A phenylalanine in a target loop marks the heart of this site: the chain around it offers its backbone to a binder, while acidic, basic and greasy side chains crowd close by. The target is the RNA polymerase alpha subunit C-terminal domain-containing protein from Duncaniella; in bacteria, such domains help RNA polymerase engage promoter DNA and transcription activators. Everything said here about binding rests on computed structure predictions, not on measurements.

Target sequence: MFDTPSTSNEFDKYDEPRLHMERLLKAHLVEFDISLRILCPLEKAGIRTLGDLVNQTAKGLRKINQLGRISVETLEKFLAYHGLSLAK

Starting binder, a 92-residue minibinder: GLEEQIEIFEELLNENGDSLDEDIYRVFYSLFERIVDLARRKMKSERVRRLLRRLVRLQVEIDDARERGESAKKIVELIYELLEVAKEIVAQ

Here is the predicted structure of the unmutated complex.
């Protein structure tokens, strides 16, 4: 998923980074190697995709039951790996 | 494999009737974790991705029901529903 760009569509090369981001943001969090202890509280709160997650602030995530400072740090590292970050 | 683990757990659940103590739930949760790991390895299939999403939503529903203090019978029904989804994932 991550490294399957639209390279087979040569006419969309200038749009390629945007199309990758759009597809990435629609990906469901369950599909990534995220701890279930973090994933299940997110799912309960309605945070199901990467797009949903990047719309959250660190403060907002800390209000979710069972998500402490370490879980939020884990999510920040996970997002950074994908070139993303939480909302400010 | 996981097929056998699911069958063994279903047998355990049947033998305990509609009872769900902490030991049985812990075994269930460990099995759930292994099924998620399997599903993640099969995610090239769109059907497996849909089944995985349904699996996790059922787990959230089970945990919500436990938190609300719903009857063991109701929670066991949800567990059987989750295990049916799990069997579909294993069969893929």
């Amino acid at each position: 998923m991550f490294d399957t760009p639209s390279t087979s569509n040569e006419f969309d090369k200038y749009d390629e980074p945007r199309l990758h981001m759009e597809r990435l943001l629609k990906a469901h969090l369950v599909e990534f190697d995220i701890s279930l202890r973090i994933l299940c509280p997110l799912e309960k709160a309605g945070i199901r995709t990467l797009g949903d997650l990047v719309n959250q602030t660190a403060k907002g995530l800390r209000k979710i039951n069972q998500l402490g400072r370490i879980s939020v740090e884990t999510l920040e590292k996970f997002l950074a790996y994908h070139g993303l970050s939480l909302a400010k | 494999g996981l097929e056998e683990q699911i069958e063994i757990f279903e047998e355990l659940l049947n033998e305990n009737g509609d009872s769900l103590d902490e030991d049985i739930y812990r075994v269930f949760y460990s099995l759930f974790e292994r099924i998620v790991d399997l599903a993640r390895r099969k995610m090239k299939s769109e059907r497996v991705r849909r089944l995985l999403r349904r699996l996790v939503r059922l787990q959230v529903e089970i945990d919500d029901a436990r938190e609300r203090g719903e009857s063991a019978k109701k929670i066991v029904e949800l567990i059987y529903e989750l295990l049916e989804v799990a069997k579909e994932i294993v069969a893929q």

The phenylalanine is the target's Phe32. The starting binder meets the site with helices 2 and 3. On helix 2, Arg40 hydrogen-bonds to the backbone of target Val30, Phe32 and Ile34, while Phe32, Glu33 and Val36 pack on target Leu36. Met43, in the following loop, packs on target Glu31. Helix 3 supplies nonpolar contacts through Leu52, Val56 and Val60, and charged ones through Arg49, Arg53, Arg57, Asp64 and Glu67. This design is the first baseline.

### Mutant 1: Arg40 to Gly, Glu67 to Lys

Arg40 makes the three backbone hydrogen bonds on helix 2. Glu67, on helix 3, forms a salt bridge with target Lys44. The double mutant looks like a far worse binder than the baseline in the prediction, so the baseline stands. No reliable placement emerges, and the new contacts cannot be read. A likely reason is that glycine has no side chain to hydrogen-bond, while Lys67 would set positive charge against Lys44; the two effects cannot be separated.

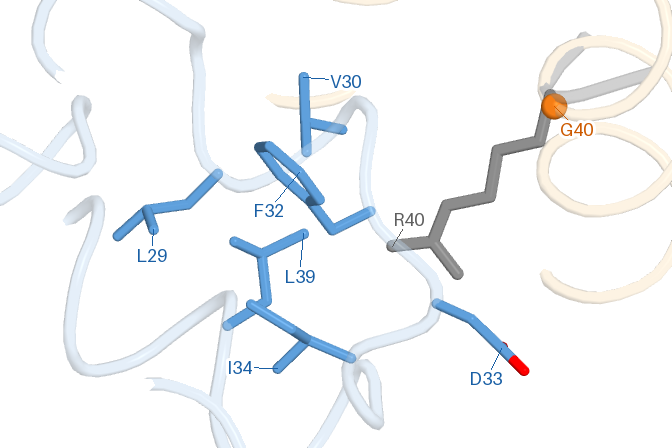
Arg40 to Gly, with the mutant laid onto the baseline pose: old side chain gray, new residue orange, and target residues, including Val30, Phe32 and Ile34, blue. Only one of the repeated predictions is pictured each time, with dashes for its possible hydrogen bonds; a bond that most other predictions lack is treated as absent in the text.

### Mutant 2: Met43 to Leu

Met43 sits in the loop after helix 2 and packs on target Glu31. If Met43 to Leu goes ahead, the baseline is predicted to be outperformed as a binder of the target, and the mutant becomes the new baseline. Leu43 packs on the same Glu31. One nonpolar side chain has replaced another, and the contacts alone do not explain the gain.

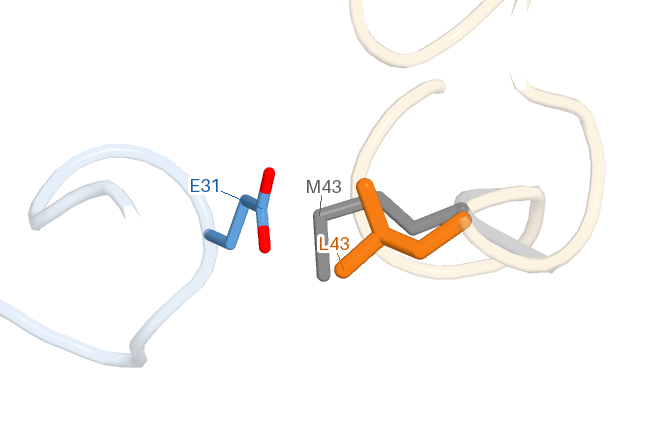
Met43 to Leu beside target Glu31.

### Mutant 3: Arg49 to Leu, Arg53 to Phe, Val56 to Arg, Gln59 to Ala

All four positions lie on helix 3. In the baseline, Arg49 pairs with target Glu31, Arg53 packs on His28, Val56 packs on Val30 and Glu43, and Gln59 only grazes Cys40. Predicted affinity following the four mutations turns out much lower, and the baseline is kept. The model finds no dependable pose. Losing the positive charge opposite Glu31 and placing a charged side chain against Val30 may both hurt, but the mutations are not tested apart here.

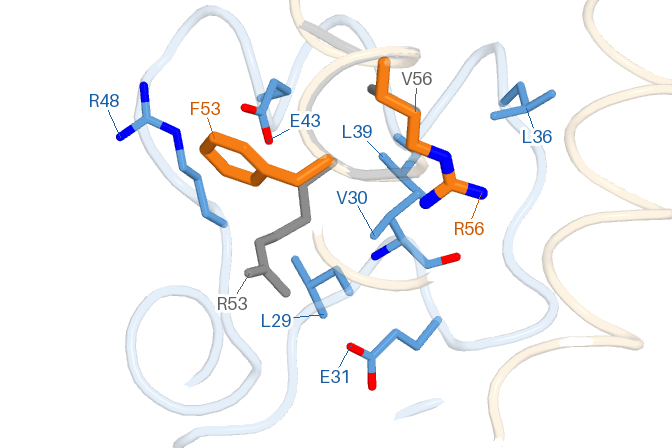
Arg53 to Phe and Val56 to Arg, laid onto the baseline pose near target Val30, Glu31 and Glu43.

### Mutant 4: Glu4 to Gly, Arg53 to Ile, Val60 to Ala, Asp63 to Val

Glu4, on helix 1, and Asp63, on helix 3, have no steady target contact. Arg53 packs on target His28, and Val60 packs on Cys40, Glu43 and Lys44. This mutant binds the target far worse, probably, according to the prediction; the baseline remains. Ile53 still packs on His28, but Ala60 only brushes Glu43 and Lys44, and the two outlying positions stay out of contact. Alanine's smaller side chain may explain the thinner packing at position 60, though not necessarily the whole loss.

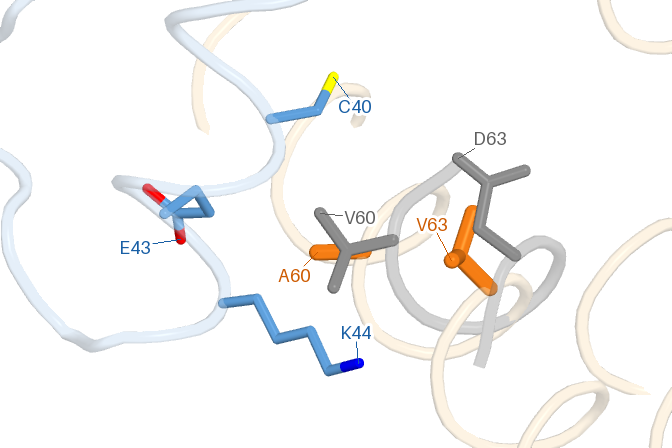
Val60 to Ala and Asp63 to Val near target Cys40, Glu43 and Lys44.

### Mutant 5: Val60 to Ile, Asp64 to Glu

Val60 packs on target Cys40, Glu43 and Lys44. One helical turn further on, Asp64 packs on Lys44 and forms a salt bridge with it. In this model, the pair of mutations appears to leave the binder worse at binding the target, so neither is carried forward. Ile60 keeps Glu43 and Lys44 but loses Cys40; Glu64 still packs on Lys44, without the salt bridge. Both replacements are larger, which may upset a close fit, but their shares in the loss are unknown.

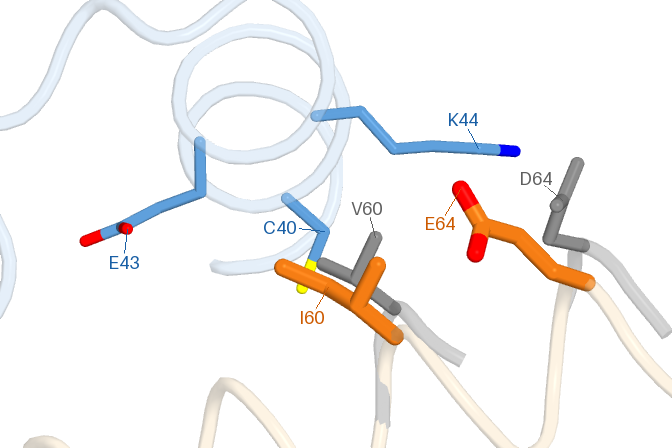
Val60 to Ile and Asp64 to Glu near target Cys40, Glu43 and Lys44.

### Mutant 6: Arg40 to Trp

Here Arg40, with its hydrogen bonds to the backbone of target Val30, Phe32 and Ile34, is changed alone. Owing to Arg40 to Trp, the modelled complex weakens greatly, and the baseline keeps its arginine. No trustworthy pose shows what Trp40 touches. Tryptophan is bulky, aromatic and uncharged, so it probably cannot replace arginine's set of polar contacts.

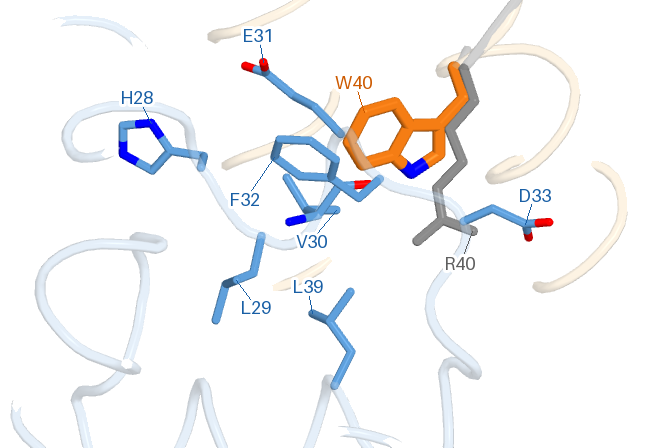
Arg40 to Trp, laid onto the baseline pose near target Val30, Phe32 and Asp33.

### Mutant 7: Arg40 to Lys, Leu82 to Phe

Arg40 holds the same three backbone hydrogen bonds; Leu82, on helix 4, has no steady target contact. This mutant looks like a far worse binder than the baseline by prediction, and the baseline is unchanged. Lys40 still hydrogen-bonds to the backbone of Phe32 and Ile34 but only packs on Val30. Phe82 remains out of contact. Elsewhere, Gln59 gains packing on Cys40 while Glu33 loses Leu36. Lysine keeps the positive charge but seems a less complete hydrogen-bonding partner here; any effect of Phe82 remains unresolved.

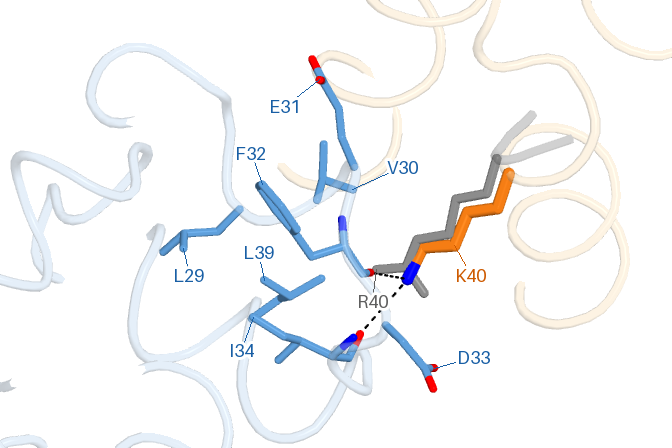
Arg40 to Lys near target Val30, Phe32 and Ile34.

### Mutant 8: Glu33 to Met, Val36 to Leu

Both positions are on helix 2, and both old side chains pack on target Leu36. If these mutations go ahead, the baseline is predicted to remain much the better binder of the target, so it stays. Met33 still packs on the target leucine, but the binder's new Leu36 scarcely reaches it. Arg40 gains a salt bridge with target Asp33, and Leu52 gains packing on Glu31. The weakened contact at position 36 may contribute, yet this mixed picture does not explain so large a drop.

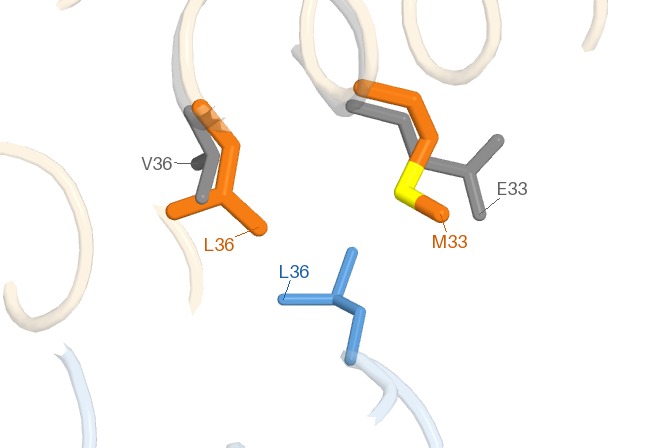
Glu33 to Met and Val36 to Leu beside target Leu36.

### Mutant 9: Glu7 to Asp

Glu7 lies on helix 1, without a steady target contact. Predicted affinity following Glu7 to Asp turns out about unchanged, and the baseline keeps glutamate. Asp7 makes no steady contact either. The mutation preserves the negative charge away from the interface, consistent with its small effect.

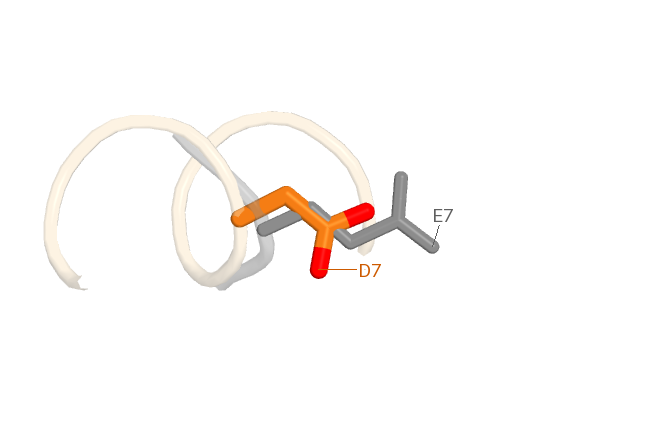
Glu7 to Asp, with no target residue close enough to be drawn.

### Mutant 10: Leu13 to Val, Phe32 to Met

Leu13, on helix 1, has no steady target contact; the binder's Phe32, on helix 2, packs on target Leu36. This mutant binds the target better, probably, in the computed ranking, and both mutations enter the new baseline. Met32 hardly touches Leu36, and Val13 stays out of contact. Meanwhile Tyr29 gains packing on Leu36, and Glu33 packs on Ser35 and hydrogen-bonds to the backbone of Leu36. Replacing the aromatic ring may let neighboring side chains take over, but Leu13 to Val could also contribute.

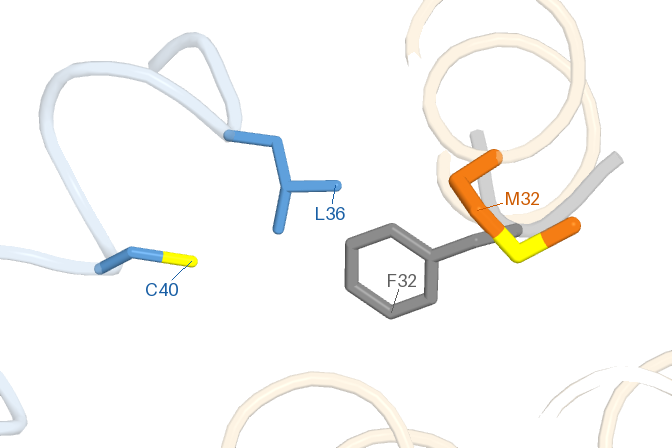
Phe32 to Met near target Leu36 and Cys40.

### Mutant 11: Tyr29 to Phe, Glu33 to Gln, Arg40 to Trp, Arg49 to His

In the current baseline, Tyr29 packs on target Leu36 and Arg37. Glu33 contacts Ser35 and Leu36, including the latter's backbone. Arg40 adds a salt bridge with Asp33 to its backbone hydrogen bonds, and Arg49 packs on Glu31. In this model, the four mutations appear to leave the binder far worse at binding the target; the baseline holds. No firm pose reveals the replacement contacts. Trp40 alone fared just as poorly in the earlier background, so losing Arg40 is a plausible main cause, though not a proven one.

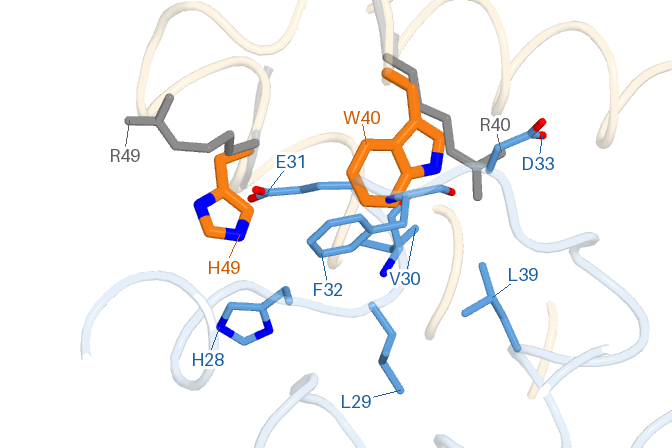
Arg40 to Trp and Arg49 to His, laid onto the baseline pose near target Val30, Glu31 and Asp33.

### Mutant 12: Tyr25 to Met, Gln92 to Asn

Tyr25, on helix 2, and Gln92, at the chain's end, have no steady target contact. Owing to these mutations, the modelled complex stays about as strong as before, and the baseline is retained. Met25 and Asn92 also make no steady contact, which fits the absence of a clear effect.

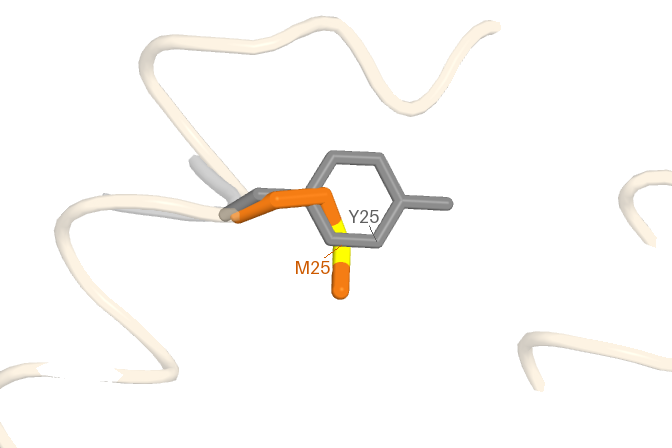
Tyr25 to Met, with no target residue close enough to be drawn.

### Mutant 13: Val56 to Asn

Val56, on helix 3, packs on target Val30 and Glu43. The Val56 to Asn mutant looks like a far worse binder than the baseline in the prediction, so valine stays. Asn56 keeps Val30 but loses Glu43. Tyr29 also loses Leu36 and Arg37, and Glu33 loses Ser35. Asparagine's polar side chain is probably a poorer partner for nonpolar Val30.

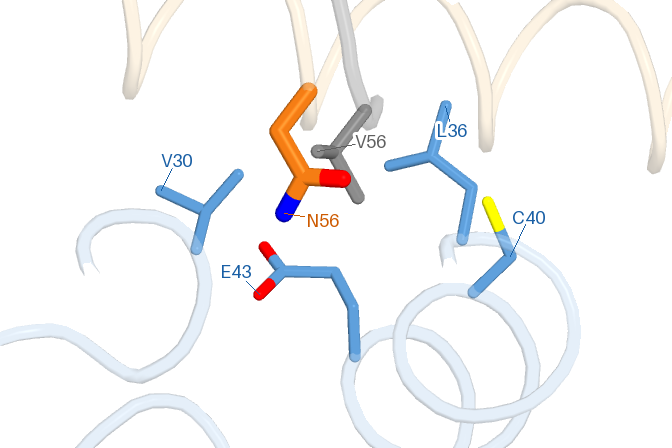
Val56 to Asn near target Val30, Leu36 and Glu43.

### Mutant 14: Arg53 to Lys

Arg53, on helix 3, packs on target His28. If Arg53 to Lys goes ahead, the baseline is predicted to be roughly matched as a binder of the target; it keeps arginine. Lys53 also packs on His28. Arg40 loses its packing on Glu31 and its salt bridge with Asp33, without a clear predicted penalty. Keeping a long, positively charged side chain at position 53 may explain the tolerance.

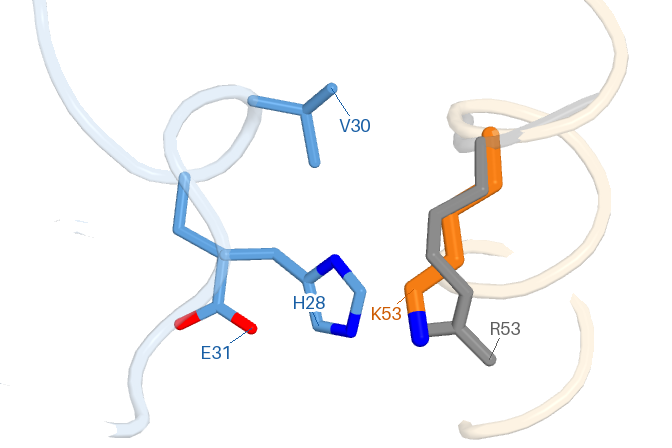
Arg53 to Lys near target His28, Val30 and Glu31.

### Mutant 15: Leu55 to Phe

Leu55, on helix 3, packs on target Leu36. Predicted affinity following Leu55 to Phe turns out much lower, and the baseline keeps leucine. Phe55 barely meets Leu36; Tyr29 loses Leu36 and Arg37, and Gln59 loses Leu36. The larger aromatic ring probably fits poorly in this position.

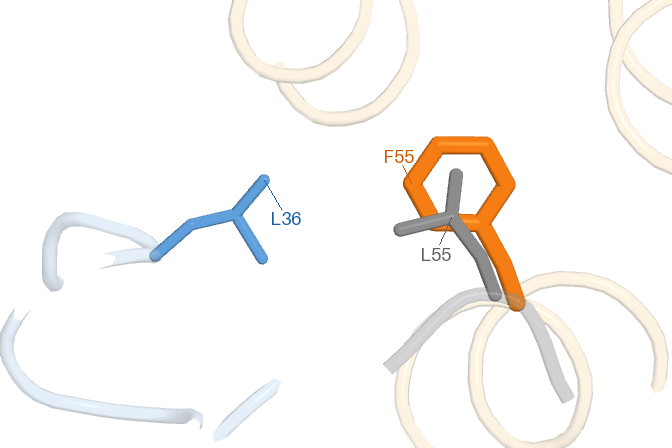
Leu55 to Phe beside target Leu36.

### Mutant 16: Arg26 to Asp, Tyr29 to Phe, Val60 to Ala, Leu82 to Thr

Arg26 and Leu82 have no steady target contact. Tyr29 packs on target Leu36 and Arg37; Val60 packs on Cys40, Glu43 and Lys44. This mutant binds the target better, probably, by prediction, and all four mutations are carried forward. Phe29 keeps both contacts, and Ala60 keeps Cys40 and Glu43 but not Lys44. Asp26 and Thr82 remain out of contact. Val56 gains Leu36, while Glu33 loses Ser35 and its backbone hydrogen bond, and Arg40 loses Glu31. The gains and losses do not single out a cause.

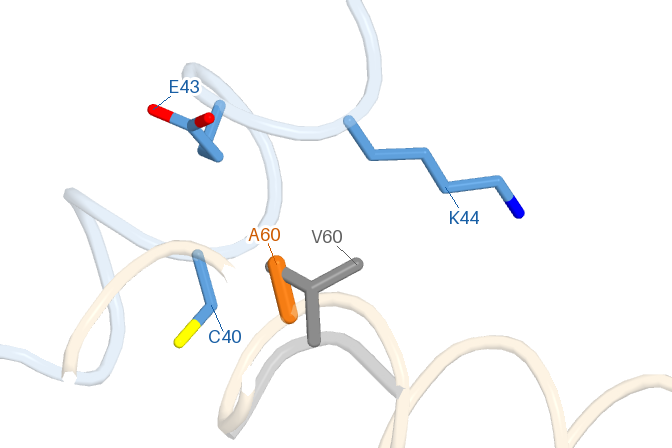
Val60 to Ala near target Cys40, Glu43 and Lys44.

### The final design

The last mutant is the overall best, and is predicted to bind far better than the starting design. It combines Leu13 to Val, Arg26 to Asp, Tyr29 to Phe, Phe32 to Met, Met43 to Leu, Val60 to Ala and Leu82 to Thr.

Final binder sequence: GLEEQIEIFEELVNENGDSLDEDIYDVFFSLMERIVDLARRKLKSERVRRLLRRLVRLQAEIDDARERGESAKKIVELIYETLEVAKEIVAQ

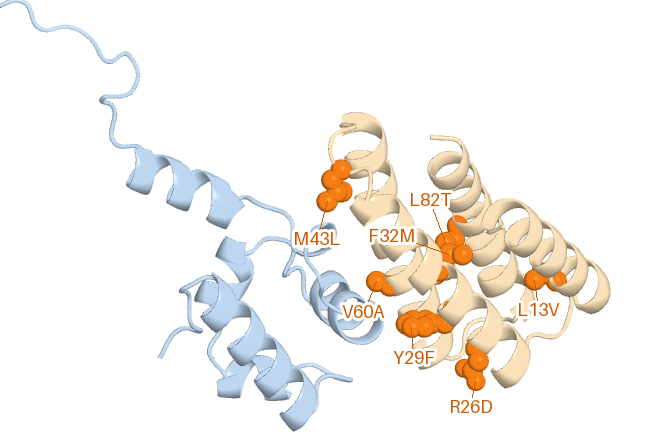
The whole final complex, with the target pale blue, the binder pale orange, and side chains that differ from the start shown as orange spheres.

### What this target wants from a binder

The predictions favor arginine at binder position 40, where it hydrogen-bonds to the backbone of target Val30, Phe32 and Ile34. Tryptophan alone is predicted to be highly damaging; glycine and lysine also fare badly, though each was tested with another mutation.

Around target Val30 and Leu36, they favor compact nonpolar side chains: valine at 56 and leucine at 55. Asparagine at 56 and phenylalanine at 55 are each predicted to be costly alone. Leucine at 43 is favored over methionine beside Glu31. Valine at 36 is the safer choice, although leucine there was tested only alongside a change at 33. Position 29 accommodates phenylalanine in the best design, still packing on Leu36 and Arg37.

Charge should complement the target. Arg49 faces Glu31, Arg57 faces Glu43, and Asp64 and Glu67 face Lys44. Arg57 was never varied, and the others changed only in combinations, so their individual importance is inferred. At 53, arginine and lysine are predicted to serve about equally beside His28.

Position 60 calls for caution: alanine occurs in both a much weaker combination and the best design, while isoleucine appeared only in a weaker pair. Small is acceptable there in the right background. What to avoid, then, is replacing Arg40, putting polarity at 56 or an aromatic ring at 55, and reversing charge opposite Lys44.